Mutating a nanobody against a Fusobacterium DNA-binding protein

The target is a DNA-binding protein from Fusobacterium.

Target sequence: MDNKNKRSGRKTGKITVGMNHEEYIFYKLSRLSKVDKKLARAMVRDLGVWTSPKKAAAYLTKYVSTIYEKINSKEIFAKKVGNKYLILTESLVLLLEGIDN

Starting nanobody, numbered sequentially along the chain: QVQLVESGGGVVQTGDSLMLSCTVSGHIDGLYIVGWFRQTPRKQREFVAAIRWSTGYAIYGNSVKGRFTVSRDNAKNMVYLRMNSLKPEDTAVYFCAVHDDLGLLPESPEDYDYWGQGTQVTVSS

The predicted pose of the binder on its target:
Amino acid sequence: MDNKNKRSGRKTGKITVGMNHEEYIFYKLSRLSKVDKKLARAMVRDLGVWTSPKKAAAYLTKYVSTIYEKINSKEIFAKKVGNKYLILTESLVLLLEGIDN
Amino acid sequence: QVQLVESGGGVVQTGDSLMLSCTVSGHIDGLYIVGWFRQTPRKQREFVAAIRWSTGYAIYGNSVKGRFTVSRDNAKNMVYLRMNSLKPEDTAVYFCAVHDDLGLLPESPEDYDYWGQGTQVTVSS
Repeated sequence: MDNKNKRSGRKTGKITVGMNHEEYIFYKLSRLSKVDKKLARAMVRDLGVWTSPKKAAAYLTKYVSTIYEKINSKEIFAKKVGNKYLILTESLVLLLEGIDN
Repeated sequence: QVQLVESGGGVVQTGDSLMLSCTVSGHIDGLYIVGWFRQTPRKQREFVAAIRWSTGYAIYGNSVKGRFTVSRDNAKNMVYLRMNSLKPEDTAVYFCAVHDDLGLLPESPEDYDYWGQGTQVTVSS
């Protein structure tokens, strides 16, 4: 019926128009394979539901600056609490999405 | 597995507020969605509200928007449904349920994997 729950979004292919960052991240997570969803759950088990850029970088074997770049580009979800970022751990799997075997 | 226990139901008057609680226990990694549904005799379960445990993001059914609020308490492993401005039409058995998957918040009962036993809410005029 009324599938316009946003200003301009119509269908799944273009639903990011008018979608806030949190909604976009969870849309992306909903489309993960079962294997990648299990990986996301494993990351949460290891790091907790929220983690820091330093812990995320160490876990993924990345520079902390790379994690900050991904926060700024909105490729992962983070909230700023005071002067620090807390990263939604499950969103870190999106940095690994599409890795070929 | 996951066990759900609702509490807080009772008899109230039109215009009153009531808060339901859902205790979620069992195998929990924090990556689940809790939904609230309600059912009257001889009717299908109606979607009331849902909340993503990890972020607290919530959605509401059209009949309860602006009157009901869903929230969670991480320390107590509880989800709450605060029902304000209650009407006789809100009389139902209220169920909490868990969708154990990542992503969007489903509104269909078929998408929920675990269910509580329900708690009766009765709103008298």

Every structure described here, and every gain, loss or lack of change in affinity, is estimated by computation rather than measured.

Round 1 makes four mutations in the starting nanobody: G30→P in CDR1, Y57→F in CDR2, and D100→F and G103→S in CDR3. Predicted affinity falls sharply. Originally, Y57 hydrogen-bonds to target E23 and D100 forms a salt bridge with target R41, while the glycines contribute little contact. Phenylalanine can make neither side-chain interaction, but the variant cannot be placed reliably on the target, and no single mutation can be blamed.

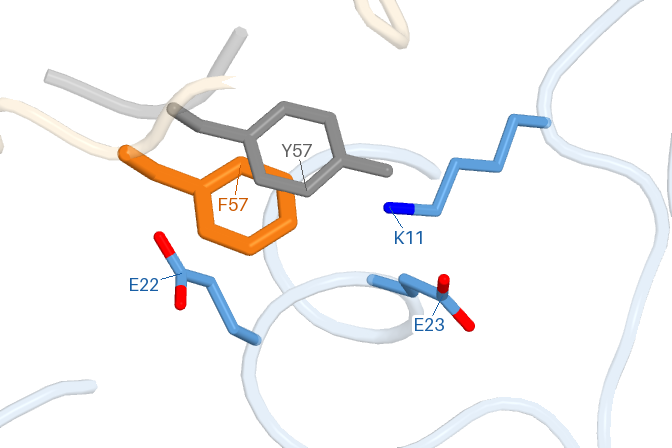
Binder Y57→F beside target K11, E22 and E23, with the old side chain in gray, the new one in orange and target residues in blue. Here and below, any dashes link polar atoms that lie close in one sampled model; the text goes by what most predictions agree on, which may be fewer bonds.

Round 2 combines T55→V and Y57→F in CDR2 with P109→E and E110→S in CDR3. The variant scores far below the starting design. V55 keeps threonine's packing against target F26, W50 and L88 but lacks the hydroxyl that bonded to target E22. F57 still rests on target E23, without the hydrogen bond or the contact with E22. Binder positions 109 and 110 make no lasting contact either way. Leaving E22 without these partners may contribute to the loss.

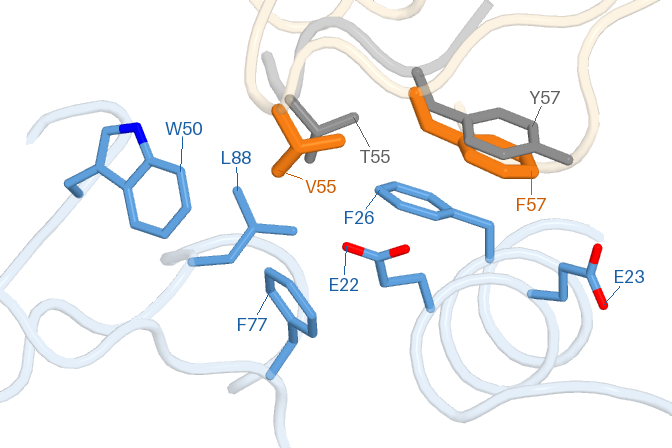
Binder T55→V and Y57→F with target E22, E23, F26, W50, F77 and L88.

Round 3 tries G30→M, L31→F, Y57→R and D101→N, spread over all three loops, and predicted affinity decreases steeply from the start. L31 had been nestled against target R41, V44 and E90, and D101 paired with target K37. A bulky ring could crowd the former site, but with no dependable model of the complex the cause stays open.

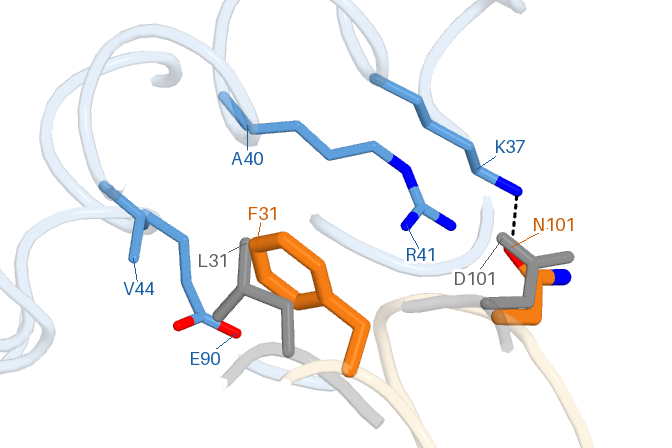
Binder L31→F and D101→N with target K37, A40, R41, V44 and E90.

Round 4 makes Y57→S alone. Predicted affinity increases, and this variant becomes the current lead. Tyrosine lay against target E22 and E23 and hydrogen-bonded to E23. Serine bonds to E22 instead, and binder R52 gains a salt bridge to the same glutamate. The smaller side chain may let CDR2 gather its polar groups around E22, and the bond to E23 appears dispensable.

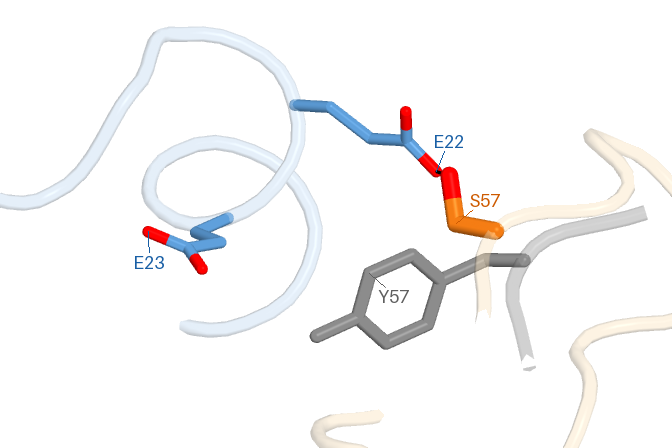
Binder Y57→S next to target E22 and E23.

Round 5 introduces G103→F in CDR3, which is expected to reduce affinity greatly. Glycine only grazed target F26 and S30. Phenylalanine reaches target L29, K37 and E90, but the salt bridge from binder R52 to target E22 disappears. Making room for the ring may shift the binder at a cost the new packing cannot repay.

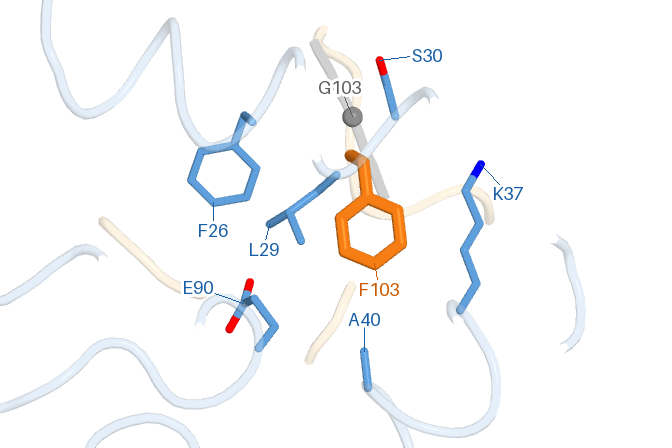
Binder G103→F among target F26, L29, S30, K37, A40 and E90.

Round 6 brings together G30→E, R52→Y, D101→N and L102→P. The result scores far below the current lead, and its position on the target is uncertain. The mutations remove the charges that paired R52 with target E22 and D101 with target K37, along with the leucine that leaned on K37. Proline also constrains the CDR3 backbone. Any of these could matter.

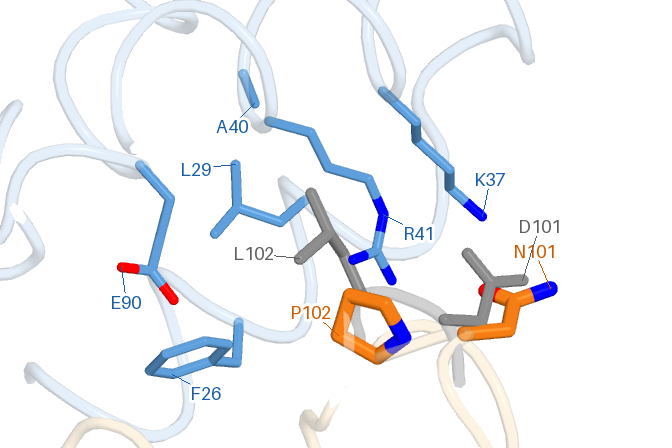
Binder L102→P and D101→N, laid onto the earlier design's pose, near target F26, L29, K37, R41 and E90.

Round 7 pairs L31→I in CDR1 with E107→R in CDR3. Predicted affinity rises, and both mutations join S57 in the current lead. Isoleucine touches the same target residues as leucine, R41, V44 and E90, while binder L102 picks up contact with E90. Position 107 has no steady partner before or after. A better fit of the branched side chain or an indirect effect of the charge reversal is plausible, and this round cannot separate them.

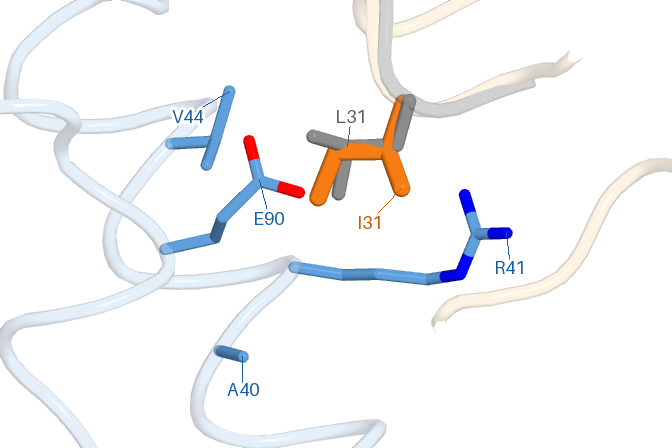
Binder L31→I against target A40, R41, V44 and E90.

Round 8 tests G103→M, and predicted affinity falls a long way. Methionine, like glycine, merely brushes target F26 and S30, but its neighbors rearrange: binder L102 trades target E90 for F26, and binder L104 reaches target E23. Together with round 5, this suggests that the loop needs glycine's small size or backbone freedom here.

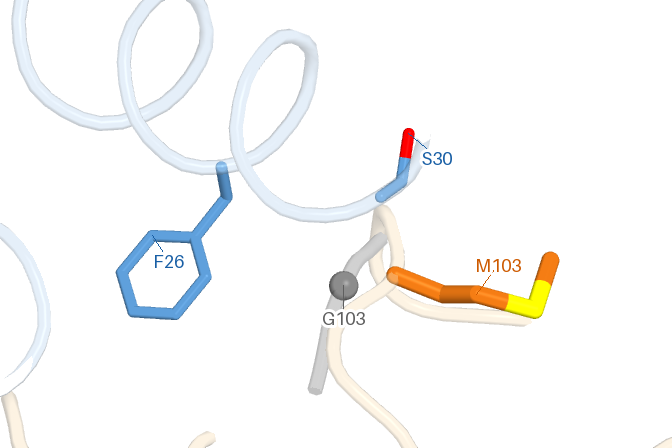
Binder G103→M beside target F26 and S30.

Round 9 makes A58→T in CDR2 and D100→A, D101→G and L102→I in CDR3. This design scores above the current lead and replaces it, carrying all four mutations forward. A100 keeps the backbone hydrogen bond to target R41 but gives up the salt bridge, and G101 gives up the one to target K37. I102 retains packing against target L29 and K37, though not E90, and position 58 stays out of steady contact. These contacts do not explain the gain, but they show that the design can do without either CDR3 salt bridge.

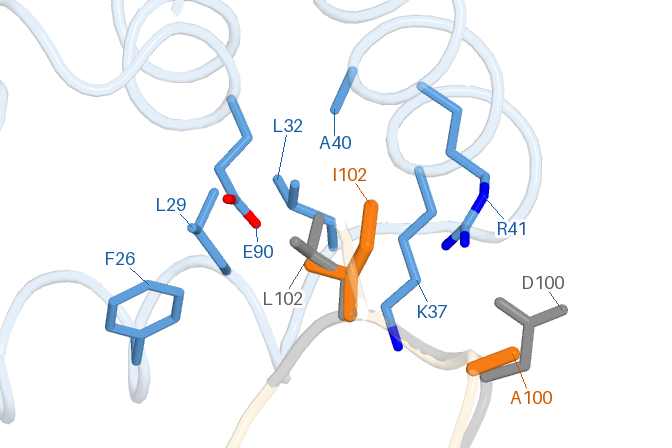
Binder L102→I and D100→A with target F26, L29, L32, K37, A40, R41 and E90.

Round 10 changes one CDR3 residue, L104→W. A large decrease in predicted affinity follows. Leucine rested on target Y27. Tryptophan keeps that contact, adds target M19 and hydrogen-bonds to target S30. The contacts alone do not account for the loss, although the large, rigid ring may be hard to accommodate.

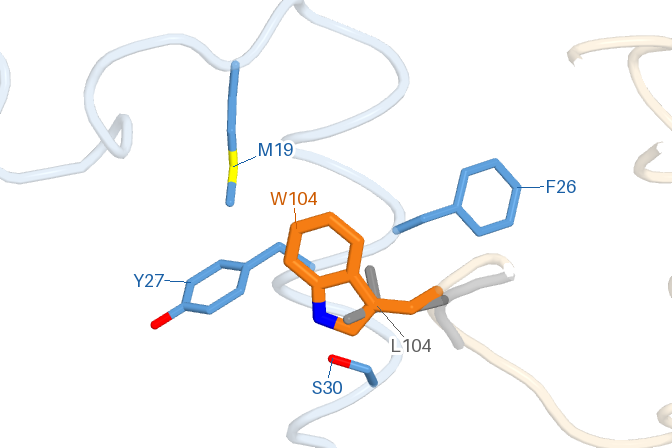
Binder L104→W with target M19, F26, Y27 and S30.

Round 11 tries S57→K in CDR2, which scores below the current lead. Serine's hydrogen bond to target E22 gives way to a salt bridge with target E23. Although lysine complements this acidic patch, a short side chain bonded to E22 seems to suit it better than a long, flexible one reaching E23.

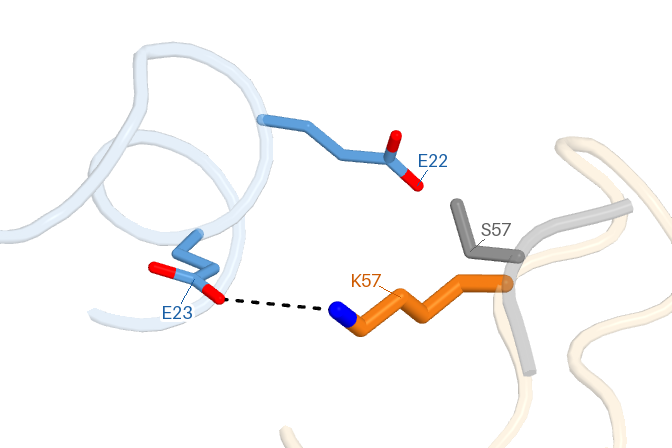
Binder S57→K beside target E22 and E23.

Round 12 couples D29→E in CDR1 with G101→K in CDR3, and predicted affinity decreases. D29 formed a salt bridge with target R41, whereas the longer glutamate only skims target R41, V44 and V49. Binder I31 also loses its backbone hydrogen bond to R41, while binder L104 gains contact with target F26. K101, like glycine, hardly touches R41. A looser hold on this arginine is a likely cause, though either mutation could be responsible.

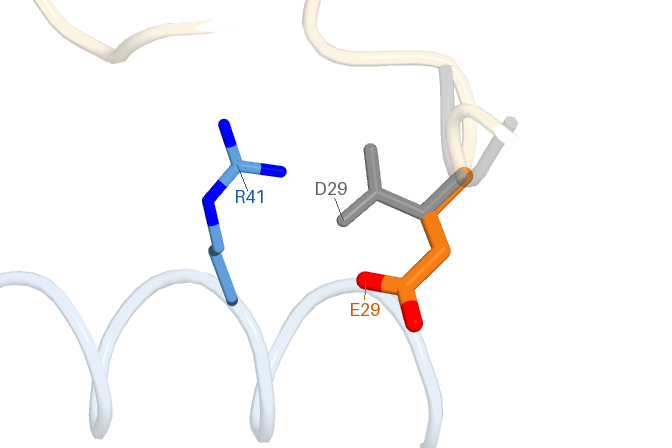
Binder D29→E next to target R41.

Round 13 makes G101→D, restoring the original residue. Predicted affinity is essentially unchanged, and the current lead keeps glycine. Aspartate recovers the salt bridge with target K37, and the backbone of binder I102 gains a hydrogen bond to that lysine. The cost of drawing charged groups out of water may cancel the benefit of pairing them.

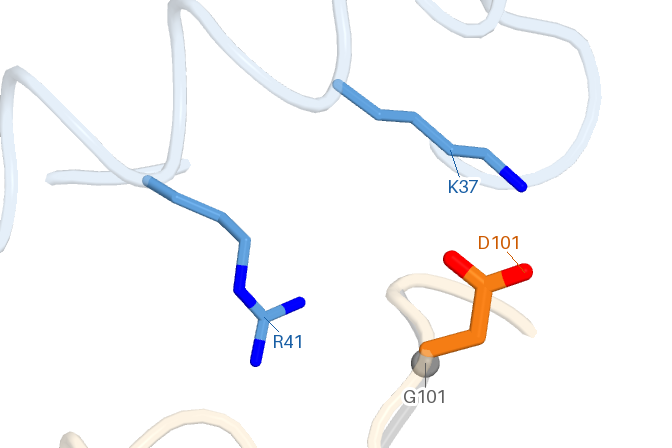
Binder G101→D with target K37 and R41.

Round 14 puts S54→V into CDR2. It scores about level with the current lead and is not retained. Serine's backbone hydrogen bond to target W50 is replaced by valine packing against target V49, W50 and L88, while binder T55 loses touch with L88. This looks like an even trade on a nonpolar patch.

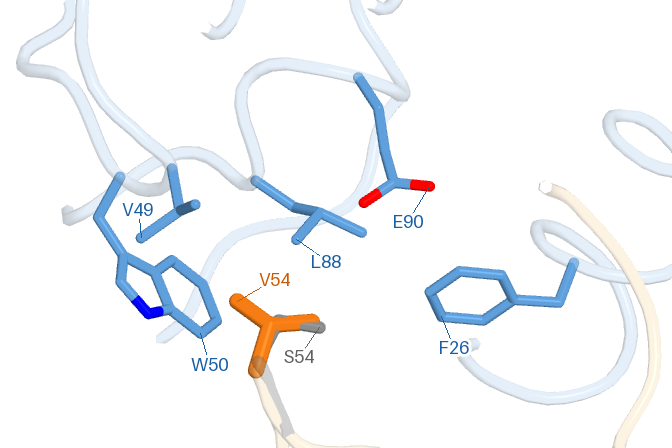
Binder S54→V among target F26, V49, W50, L88 and E90.

Round 15 combines I31→P in CDR1 with R52→Y in CDR2. The pair is expected to reduce affinity substantially, and no reliable binding arrangement emerges. In the current lead, I31 sits against target R41, V44 and E90 and makes a backbone hydrogen bond to R41. R52 lies on target F26, by now without its salt bridge. Proline may distort CDR1, but its effect cannot be separated from the tyrosine's.

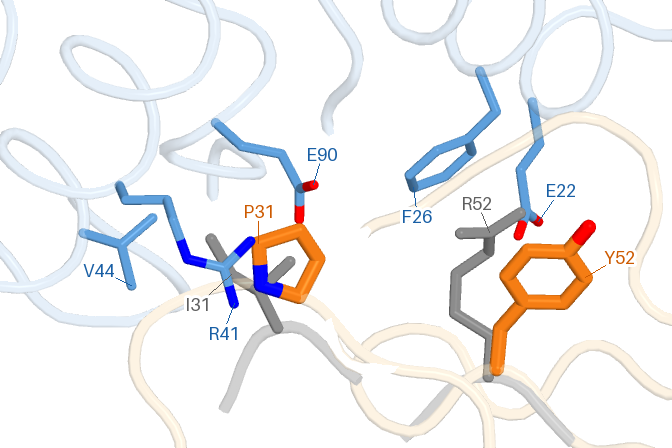
Binder I31→P and R52→Y, laid onto the earlier design's pose, with target E22, F26, R41, V44 and E90.

Round 16 tests I31→R with R52→Y. Predicted affinity falls far below that of the current lead, with no trustworthy placement on the target. Arginine would bring a long, positive side chain to where isoleucine met target R41 and V44. Every variant containing R52→Y has fared badly, but none carries it alone.

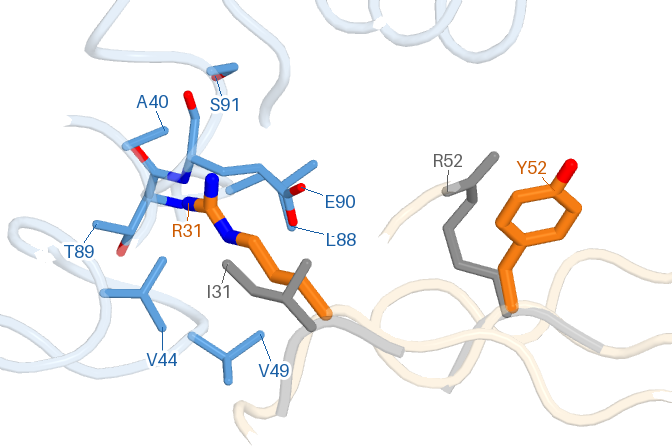
Binder I31→R and R52→Y, superimposed on the earlier design's pose, near target A40, V44, V49, L88 and E90.

Round 17 makes I31→L and I33→S in CDR1, and H99→P and A100→D in CDR3. Predicted affinity decreases markedly, and the complex cannot be modelled with confidence. L31 and D100 both contacted target R41 in earlier designs, so suspicion leans toward the other mutations. Binder I33 and H99 have no steady target contact, but they may support the shapes of their loops.

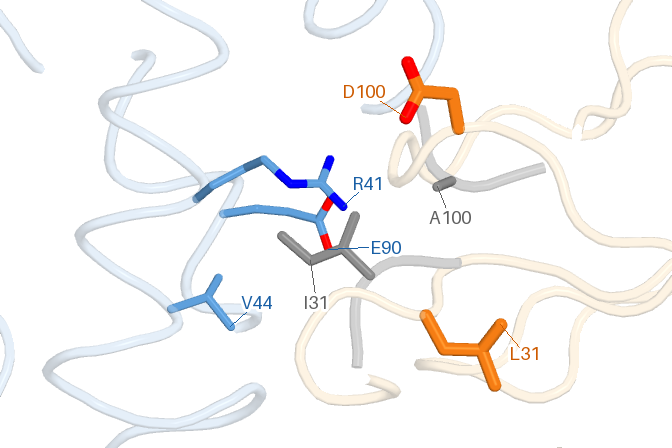
Binder I31→L and A100→D, laid onto the earlier design's pose, with target R41, V44 and E90.

Round 18 pairs D29→I with S57→D and scores far below the current lead. Isoleucine cannot replace the salt bridge from D29 to target R41, and aspartate puts a negative charge where serine bonded to the acidic target E22. Both are plausible liabilities, although the variant's binding geometry is too uncertain to confirm either.

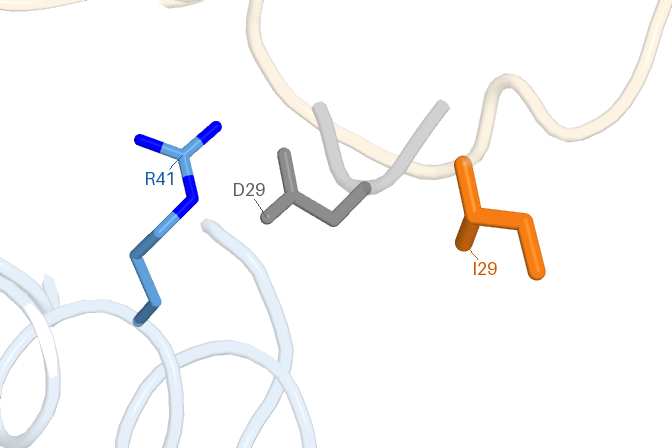
Binder D29→I, superimposed on the earlier design's pose, beside target R41.

Round 19 makes I31→S alone, and predicted affinity falls steeply. Isoleucine's packing against target R41, V44 and E90 shrinks to a glancing contact with E90, and the backbone hydrogen bond to R41 goes too. Binder D29 loses its salt bridge to R41, and binder T55 loses target L88. A nonpolar side chain of sufficient size at position 31 seems to hold the surrounding interface in place.

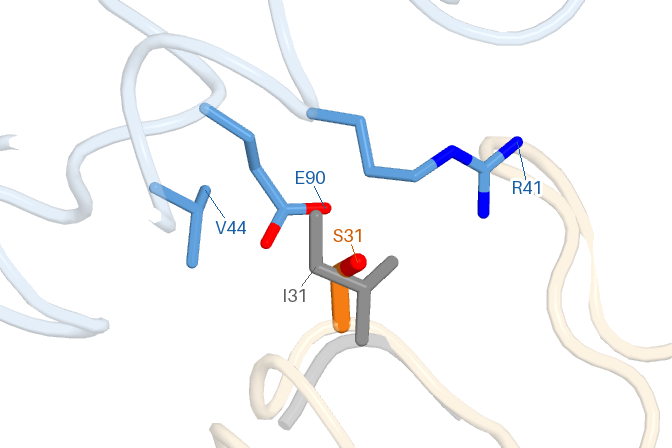
Binder I31→S with target R41, V44 and E90.

The best design is the one from round 9, carrying L31→I, Y57→S, A58→T, D100→A, D101→G, L102→I and E107→R. Its predicted affinity is far above that of the starting nanobody, and its interface is modelled with confidence.

Final sequence: QVQLVESGGGVVQTGDSLMLSCTVSGHIDGIYIVGWFRQTPRKQREFVAAIRWSTGSTIYGNSVKGRFTVSRDNAKNMVYLRMNSLKPEDTAVYFCAVHAGIGLLPRSPEDYDYWGQGTQVTVSS

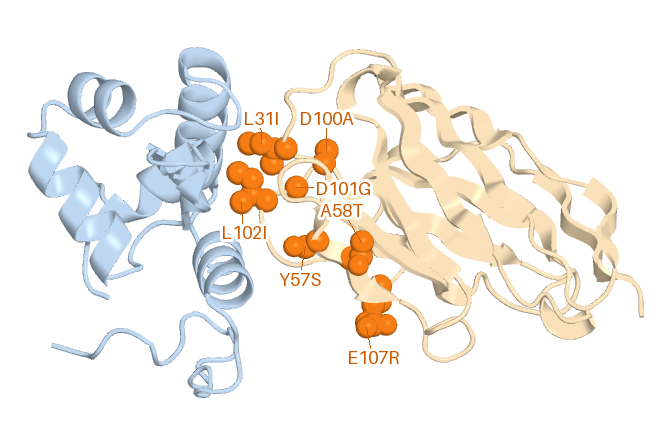
The whole final complex, with the target in pale blue, the binder in pale orange and the side chains that differ from the start as orange spheres.

Against this target, the predictions favor a binder that holds target R41 from several sides. Binder D29 supplies the salt bridge, and positions 31 and 100 supply backbone hydrogen bonds, with alanine sufficient at 100. Position 31 also calls for a medium-sized aliphatic side chain against target R41, V44 and E90. Isoleucine or leucine provides it, whereas serine does not.

In CDR2, the predictions favor a small hydroxyl side chain at 57, where serine bonds to target E22 and outperforms tyrosine and lysine. The best design also keeps T55, which bonds to E22 while packing against target F26, W50 and L88, and R52, which lies on F26, though neither was mutated alone. Binder position 54 accepts serine or valine.

In CDR3, the favored pattern is an aliphatic residue at 102 against target L29 and K37, glycine at 103, and leucine at 104 against target Y27. A salt bridge from binder position 101 to K37 is optional. The predictions argue against bulky residues at 103 and tryptophan at 104, even when they add contacts. More tentatively, since these appeared only alongside other mutations, they also discourage new prolines in the loops, tyrosine at 52 and an acidic residue facing target E22.